# Binding Determinants of a Nanobody Against a Phage Glutaredoxin

## The target and the site

The target was GrxC, a glutaredoxin-family protein from an uncultured Caudovirales phage; the sequence used may be one domain of it. Glutaredoxins are small proteins that take part in thiol-disulfide exchange.

Target sequence: MKAVVWSKNQCPFCDQAKNLLKLKGIEYEERNVSTNWTKEQLMEAVPTARTVPQIFIDDKLIGGFQELKKYFEKV

The binder was a nanobody (VHH) of 116 residues, numbered here sequentially along the chain.

Starting nanobody: EVQLQASGGGLVQAGGSLRLSCAASRSLSNVRFSGWYRQAPGKQRELVASINSKGILKYPDSVKGRFAISRDNAENTVYLQMNSLKPEDTAVYYCNTLASRVLAFWGQGTQVTVSS

Predicted starting complex, target first:
Amino acid sequence: MKAVVWSKNQCPFCDQAKNLLKLKGIEYEERNVSTNWTKEQLMEAVPTARTVPQIFIDDKLIGGFQELKKYFEKV
Amino acid sequence: EVQLQASGGGLVQAGGSLRLSCAASRSLSNVRFSGWYRQAPGKQRELVASINSKGILKYPDSVKGRFAISRDNAENTVYLQMNSLKPEDTAVYYCNTLASRVLAFWGQGTQVTVSS
């Protein structure tokens, strides 16, 4: 199981999303739009995104941090 | 699985030109984004040219009018033409392709050194 996390600097929800993935033992790639990635790439990947984080698990868009929490609450 | 091969760097005098190439190891359909980035020692990696799926080109002011990105789909290659090079352009240049919503590839860096 692999995840992709779109993030930025100074983003508490981004930090919480990464921590939750670590807690669940899910390997993830961080794509930080404040450093080595851009907002333009994020918009190409997730045209509907208004905020970060944006998380994919196994190539499926989960959404932001609240959606990630709900994802792990399901069986 | 897909590899990006960046090449074309080297040593050039200020005012000179270089053309960088980023070749994909296989054909990629529906590419959403291709871009060139650079990173000088001690600096953050910055975007210097991009082309999106609609063919829209973007450049930061620091290189606008001097750099041009282009894409050759038949060769699975993205190019960066760099003209009027300055010592400030010295960096390792990296290419990136966003092949799908999740699938992204980075090329290995190619060094560009601009001497006065």

The site combined several surfaces of the target. A helix contributed E40, Q41, E44 and A45, strands contributed V4, R31 and F56, and loops contributed V33 to T38, P47 and D59. It therefore offered acidic side chains on the helix, a hydrophobic patch around V4 and F56, and both charges nearby, in R31 and D59.

Both the structures and the verdicts on binding were computed from predicted models, and nothing was measured. Mutations were introduced one round at a time into the best design so far, called the reference. In the starting reference, the nanobody was not placed reliably on the target, so its contacts could not be read.

## CDR1 and CDR3 in the starting nanobody

The first mutant carried R32Y in CDR1, exchanging a long, positively charged side chain for an aromatic one with a hydroxyl group. No dependable contact could be assigned to R32 beforehand. The mutant was inferior by the score, and the reference was kept. Y32 had no reliable placement either, so the contacts did not explain the result, although the loss of positive charge near an acidic surface may have mattered.

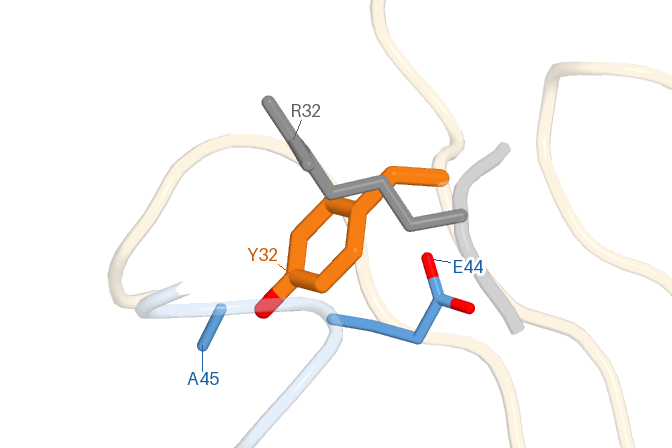
Close-up of R32Y, with the old side chain in gray, the new one in orange and target residues E44 and A45 in blue. Each close-up shows one of several predicted models, with close polar atoms joined by dashes; some don't hold up in repeat predictions, and the text doesn't count them.

The next mutant, R101M, was in CDR3. It replaced a charged side chain with a flexible, uncharged one, again from a position without a trustworthy set of contacts. Predicted binding was essentially unchanged, and the reference stayed as it was. M101 was no better placed, so nothing in the model showed what the charge had contributed.

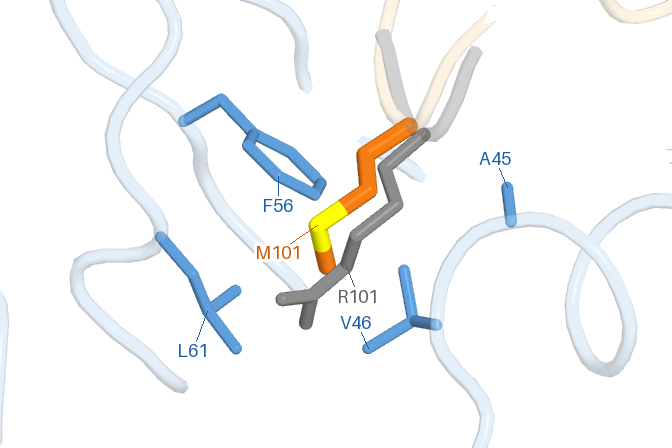
Close-up of R101M, with target residues A45, V46, F56 and L61.

R101I tested a branched hydrophobic side chain at the same position, with the contacts of R101 still unresolved. This mutant ranked lower than the reference and was not carried forward. I101 also lacked a reliable pose. Since methionine had been tolerated, loss of charge alone was an unlikely explanation; the branched shape of isoleucine may have suited the loop less well.

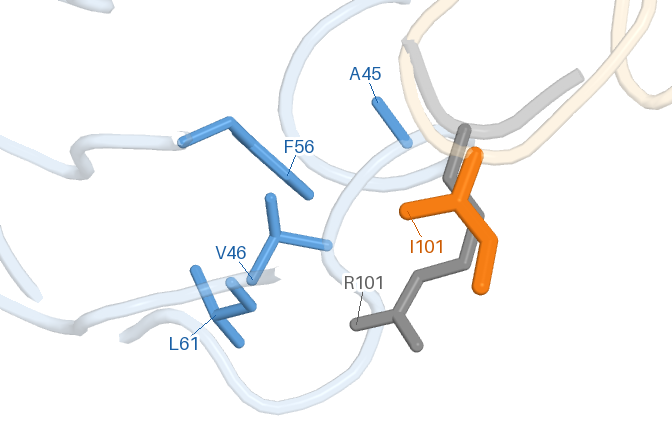
Close-up of R101I, with target residues A45, V46, F56 and L61.

F33V returned to CDR1 and replaced a large aromatic ring with a small aliphatic side chain. The contacts of F33 were as uncertain as the others. The mutant was far more likely to bind, by the model, and became the new reference. V33 now rested against E44 on the target helix, in a complex that could be read with more confidence. The smaller side chain possibly allowed a closer approach to the helix than the phenylalanine ring had.

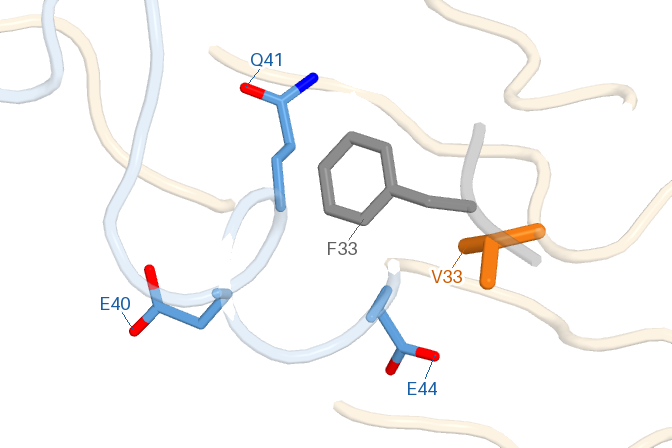
Close-up of F33V, with target residues E40, Q41 and E44.

R32H and V102K were then made together. In the reference, the R32 side chain hydrogen-bonded to the backbone of E44. V102, in CDR3, lay against F56 and D59, while its own backbone hydrogen-bonded to R31. The double mutant was predicted to bind far more weakly, and the reference was retained. Neither new residue kept a reliable placement. A lysine beside F56 and the like-charged R31 was plausibly unfavorable, but the pair could not show how much each mutation cost.

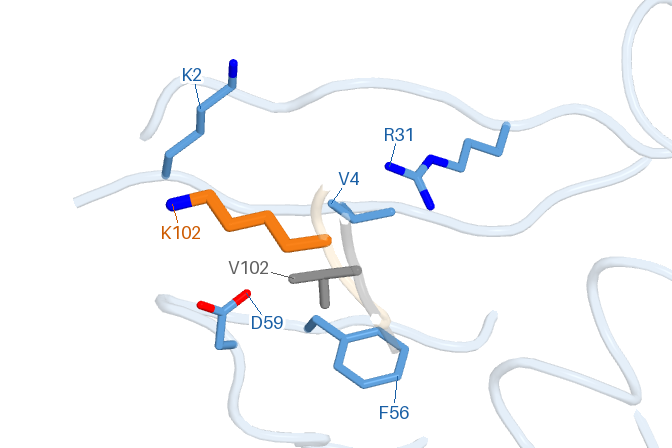
Close-up of V102K, with target residues K2, V4, R31, F56 and D59.

## The CDR3 loop between helix and strands

N96Y and R101Q formed the next mutant. N96 had hydrogen-bonded to Q41, and R101 had lain against F56. Affinity was expected to be reduced, and the reference did not change. Y96 touched W37 and Q41, while Q101 stayed on F56 and its side chain hydrogen-bonded to the backbone of A45. V102 also reached V4. Against these gains, the hydrogen bond from R32 to E44 and the contact of L47 with E40 were lost. Those losses may have outweighed the new contacts, but the two mutations were not separated.

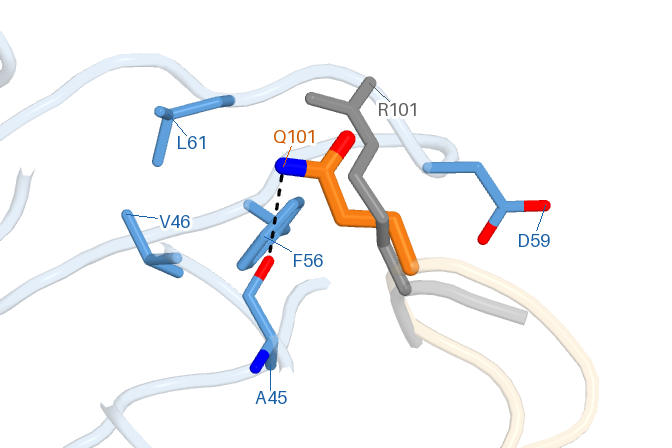
Close-up of R101Q, with target residues A45, V46, F56, D59 and L61.

S100G and R101A were also combined. S100 had no lasting contact with the target, whereas R101 lay against F56. The mutant was superior by the score and became the new reference. G100 remained without a contact, and A101 touched D59 instead of F56. Elsewhere, the R32 side chain gained a hydrogen bond to the backbone of A45, V102 reached V4, and L98 moved from E44 to Q41. The added contacts at R32 and V102 may account for the improvement, which belonged to the pair and could not be assigned to either mutation.

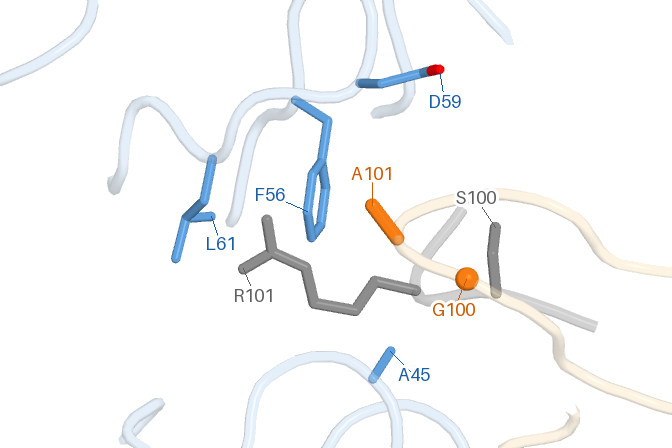
Close-up of S100G and R101A, with target residues A45, F56, D59 and L61.

V102F enlarged a side chain that touched V4, F56 and D59 and whose backbone hydrogen-bonded to R31. The mutant was predicted to be a much weaker binder, so valine was kept. F102 nevertheless preserved every one of these contacts and added K2, and A101 gained F56. The contact list therefore did not explain the loss. One possibility is that the bulkier ring was accommodated only at some cost.

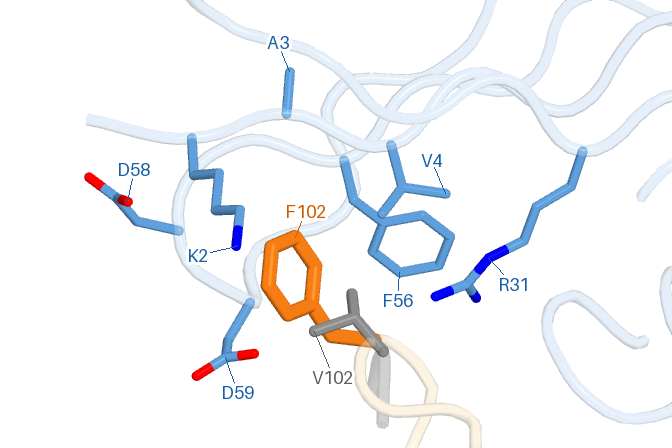
Close-up of V102F, with target residues K2, A3, V4, R31, F56, D58 and D59.

## The edge of CDR1 and the strand patch

L28I exchanged one aliphatic side chain for another of the same size but different branching. L28, in CDR1, had no lasting contact with the target. The mutant ranked higher and became the new reference. I28 did not touch the target either, so the interface offered no direct reason; any effect was presumably indirect, through the nanobody itself.

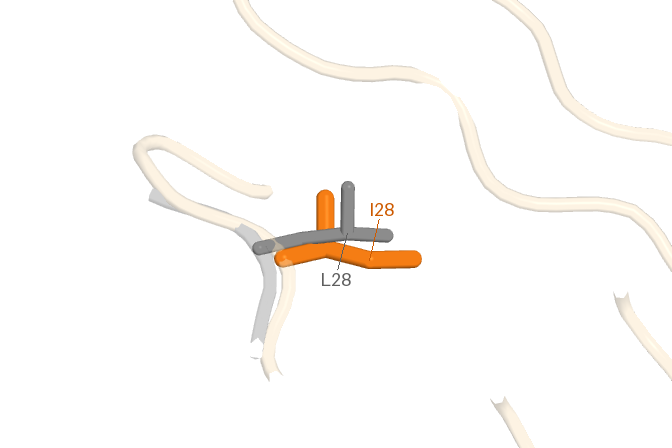
Close-up of L28I, where no target residue is close enough to be drawn.

V102L made a smaller change at the strand patch, adding only a little aliphatic bulk. V102 still touched V4, F56 and D59, with its backbone hydrogen-bonded to R31. By the model, the mutant was far less likely to bind, and the reference was unchanged. L102 kept all of these contacts, and framework residue Q44 gained one with the target's S34. As with phenylalanine, extra size was a plausible problem that the contacts themselves did not reveal.

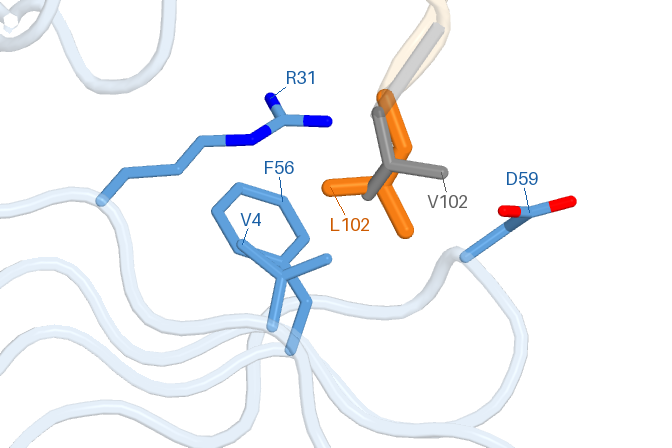
Close-up of V102L, with target residues V4, R31, F56 and D59.

## CDR1 against the helix

R32F removed both charge and hydrogen-bonding capacity from a side chain that bonded to the backbone of E44 and A45. Affinity was expected to fall sharply, and arginine was retained. F32 only grazed E44. In CDR3, A101 shifted from D59 to F56, and V102 lost V4. The missing hydrogen bonds were the likeliest reason, since a phenylalanine side chain cannot form them.

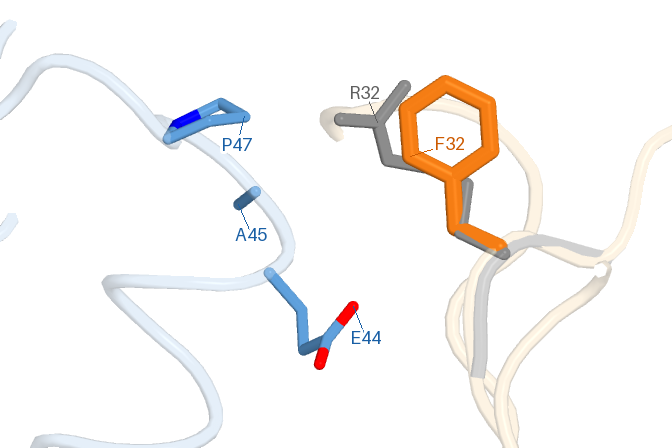
Close-up of R32F, with target residues E44, A45 and P47.

V33N placed a polar amide where V33 had rested against E44. This mutant was far inferior by the score, and the reference was kept. N33 still touched E44, but the backbone hydrogen bond between the nanobody's R45 and the target's T35 disappeared. Asparagine is close to valine in size, so polarity may have been the difficulty.

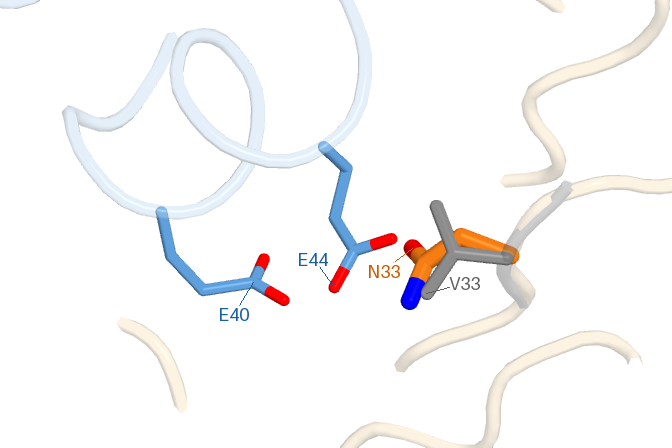
Close-up of V33N, with target residues E40 and E44.

R32W and V33H altered both neighbors at once. R32 supplied its hydrogen bonds to the backbone of E44 and A45, and V33 its contact with E44. The double mutant ranked much lower than the reference, which was retained. Neither W32 nor H33 had a dependable placement. Tryptophan lacks the positive charge of arginine, and histidine is larger and more polar than valine; either change could have contributed, and their shares remained unknown.

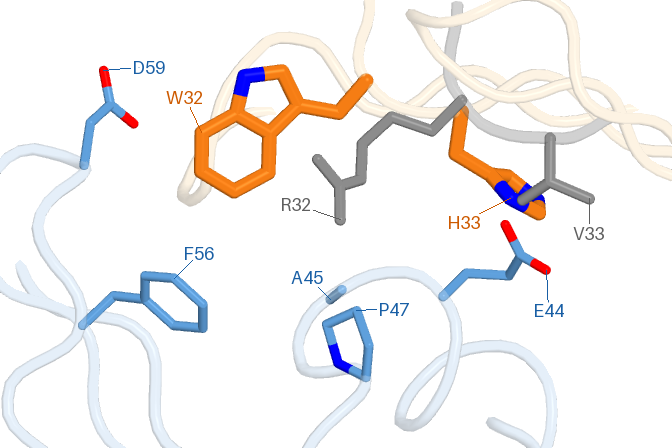
Close-up of R32W and V33H, with target residues E44, A45, P47, F56 and D59.

R32K preserved the positive charge at position 32 on a different side chain, again starting from the hydrogen bonds to E44 and A45. Predicted binding was about equal to that of the reference, which was not replaced. K32 kept the side-chain hydrogen bond to the backbone of A45 but lost the one to E44. Retained charge and one remaining hydrogen bond may have been enough.

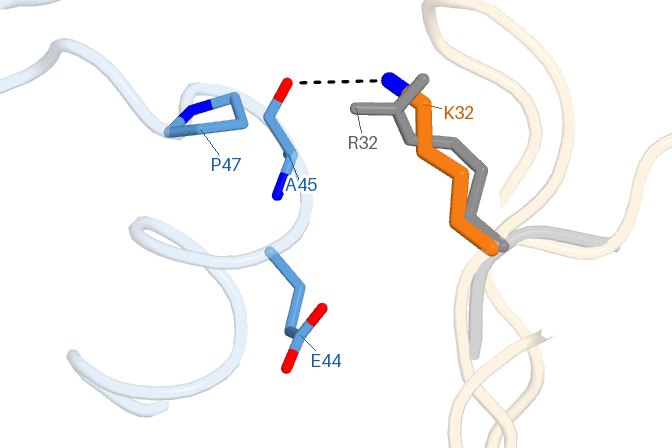
Close-up of R32K, with target residues E44, A45 and P47.

## CDR2 and the far end of CDR3

N52V, in CDR2, was combined with L103Y, in CDR3. N52 made only a marginal contact with E44, and L103 had none that persisted. The mutant was predicted to bind much more weakly, and the reference stood. Neither V52 nor Y103 could be placed reliably. The slight contacts of the original residues did not explain so large a loss, nor could it be assigned to one mutation.

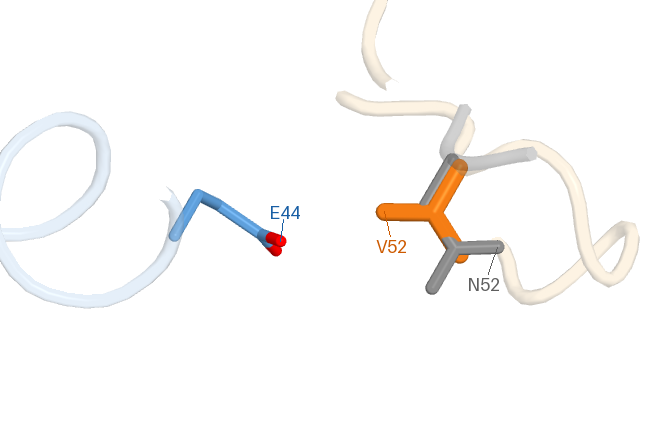
Close-up of N52V, with the variant laid onto the earlier design's pose and target residue E44 drawn.

V102F was made again, now in the reference carrying I28. V102 had the same partners as before: V4, F56 and D59 through its side chain, and R31 through its backbone. The mutant was again far inferior by the score, and valine remained in the reference. F102 kept these contacts and added D58, while Q44 touched S34. The result matched the earlier one, and excess bulk remained a reasonable but unproven explanation.

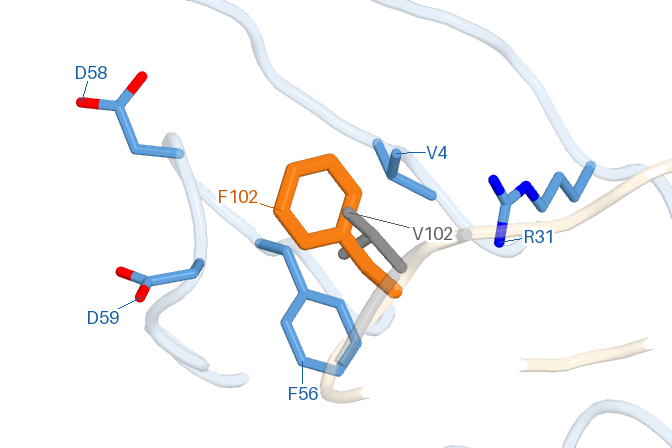
Close-up of V102F, with target residues V4, R31, F56, D58 and D59.

The best design overall was therefore the reference carrying L28I, F33V, S100G and R101A. It ranked far above the starting nanobody, and its predicted interface was confident. Whether it binds in reality is unknown.

Final nanobody: EVQLQASGGGLVQAGGSLRLSCAASRSISNVRVSGWYRQAPGKQRELVASINSKGILKYPDSVKGRFAISRDNAENTVYLQMNSLKPEDTAVYYCNTLAGAVLAFWGQGTQVTVSS

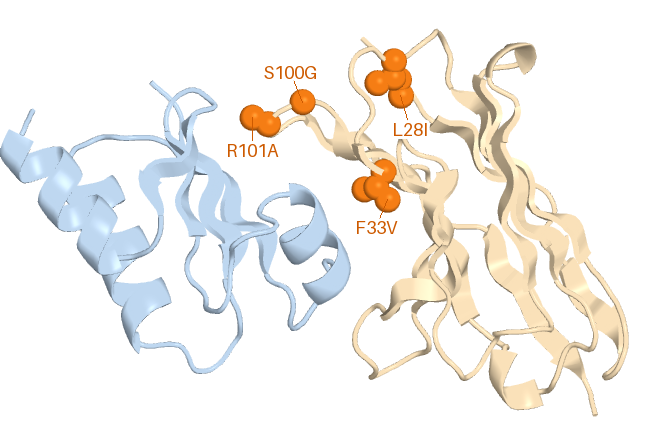
The whole final complex, with the target in pale blue, the nanobody in pale orange and the side chains that differ from the start shown as orange spheres.

## What this target wants from a binder

The predictions favored a binder that met the target helix with CDR1 and the strand patch with CDR3. At position 32, they favored a positively charged side chain able to hydrogen-bond to the backbone of E44 or A45. Arginine and lysine scored alike, whereas tyrosine and phenylalanine scored worse; histidine and tryptophan appeared only in poorly scoring pairs. At position 33, they favored small, aliphatic valine against E44 over phenylalanine and asparagine, with histidine tested only alongside R32W.

Position 102 favored valine, which faced V4, F56 and D59 while its backbone bonded to R31. Leucine and phenylalanine were best avoided there, even though they kept the contacts, and lysine was doubtful because it was tested only with R32H. At position 101, alanine beside glycine at 100 was favored as a pair, isoleucine was not, and methionine made little difference in the starting nanobody. Isoleucine at 28 was also favored, for no reason visible at the interface.

Other modelled contacts supported the complex but were not tested singly. K58 formed a salt bridge with E44, N96 hydrogen-bonded to Q41, and A104 and W106 covered W37. Keeping them is a cautious choice rather than a demonstrated need. The broader lesson is that a longer contact list did not guarantee a better prediction: at position 102, the fit of the side chain seemed to matter more than the number of neighbors it touched.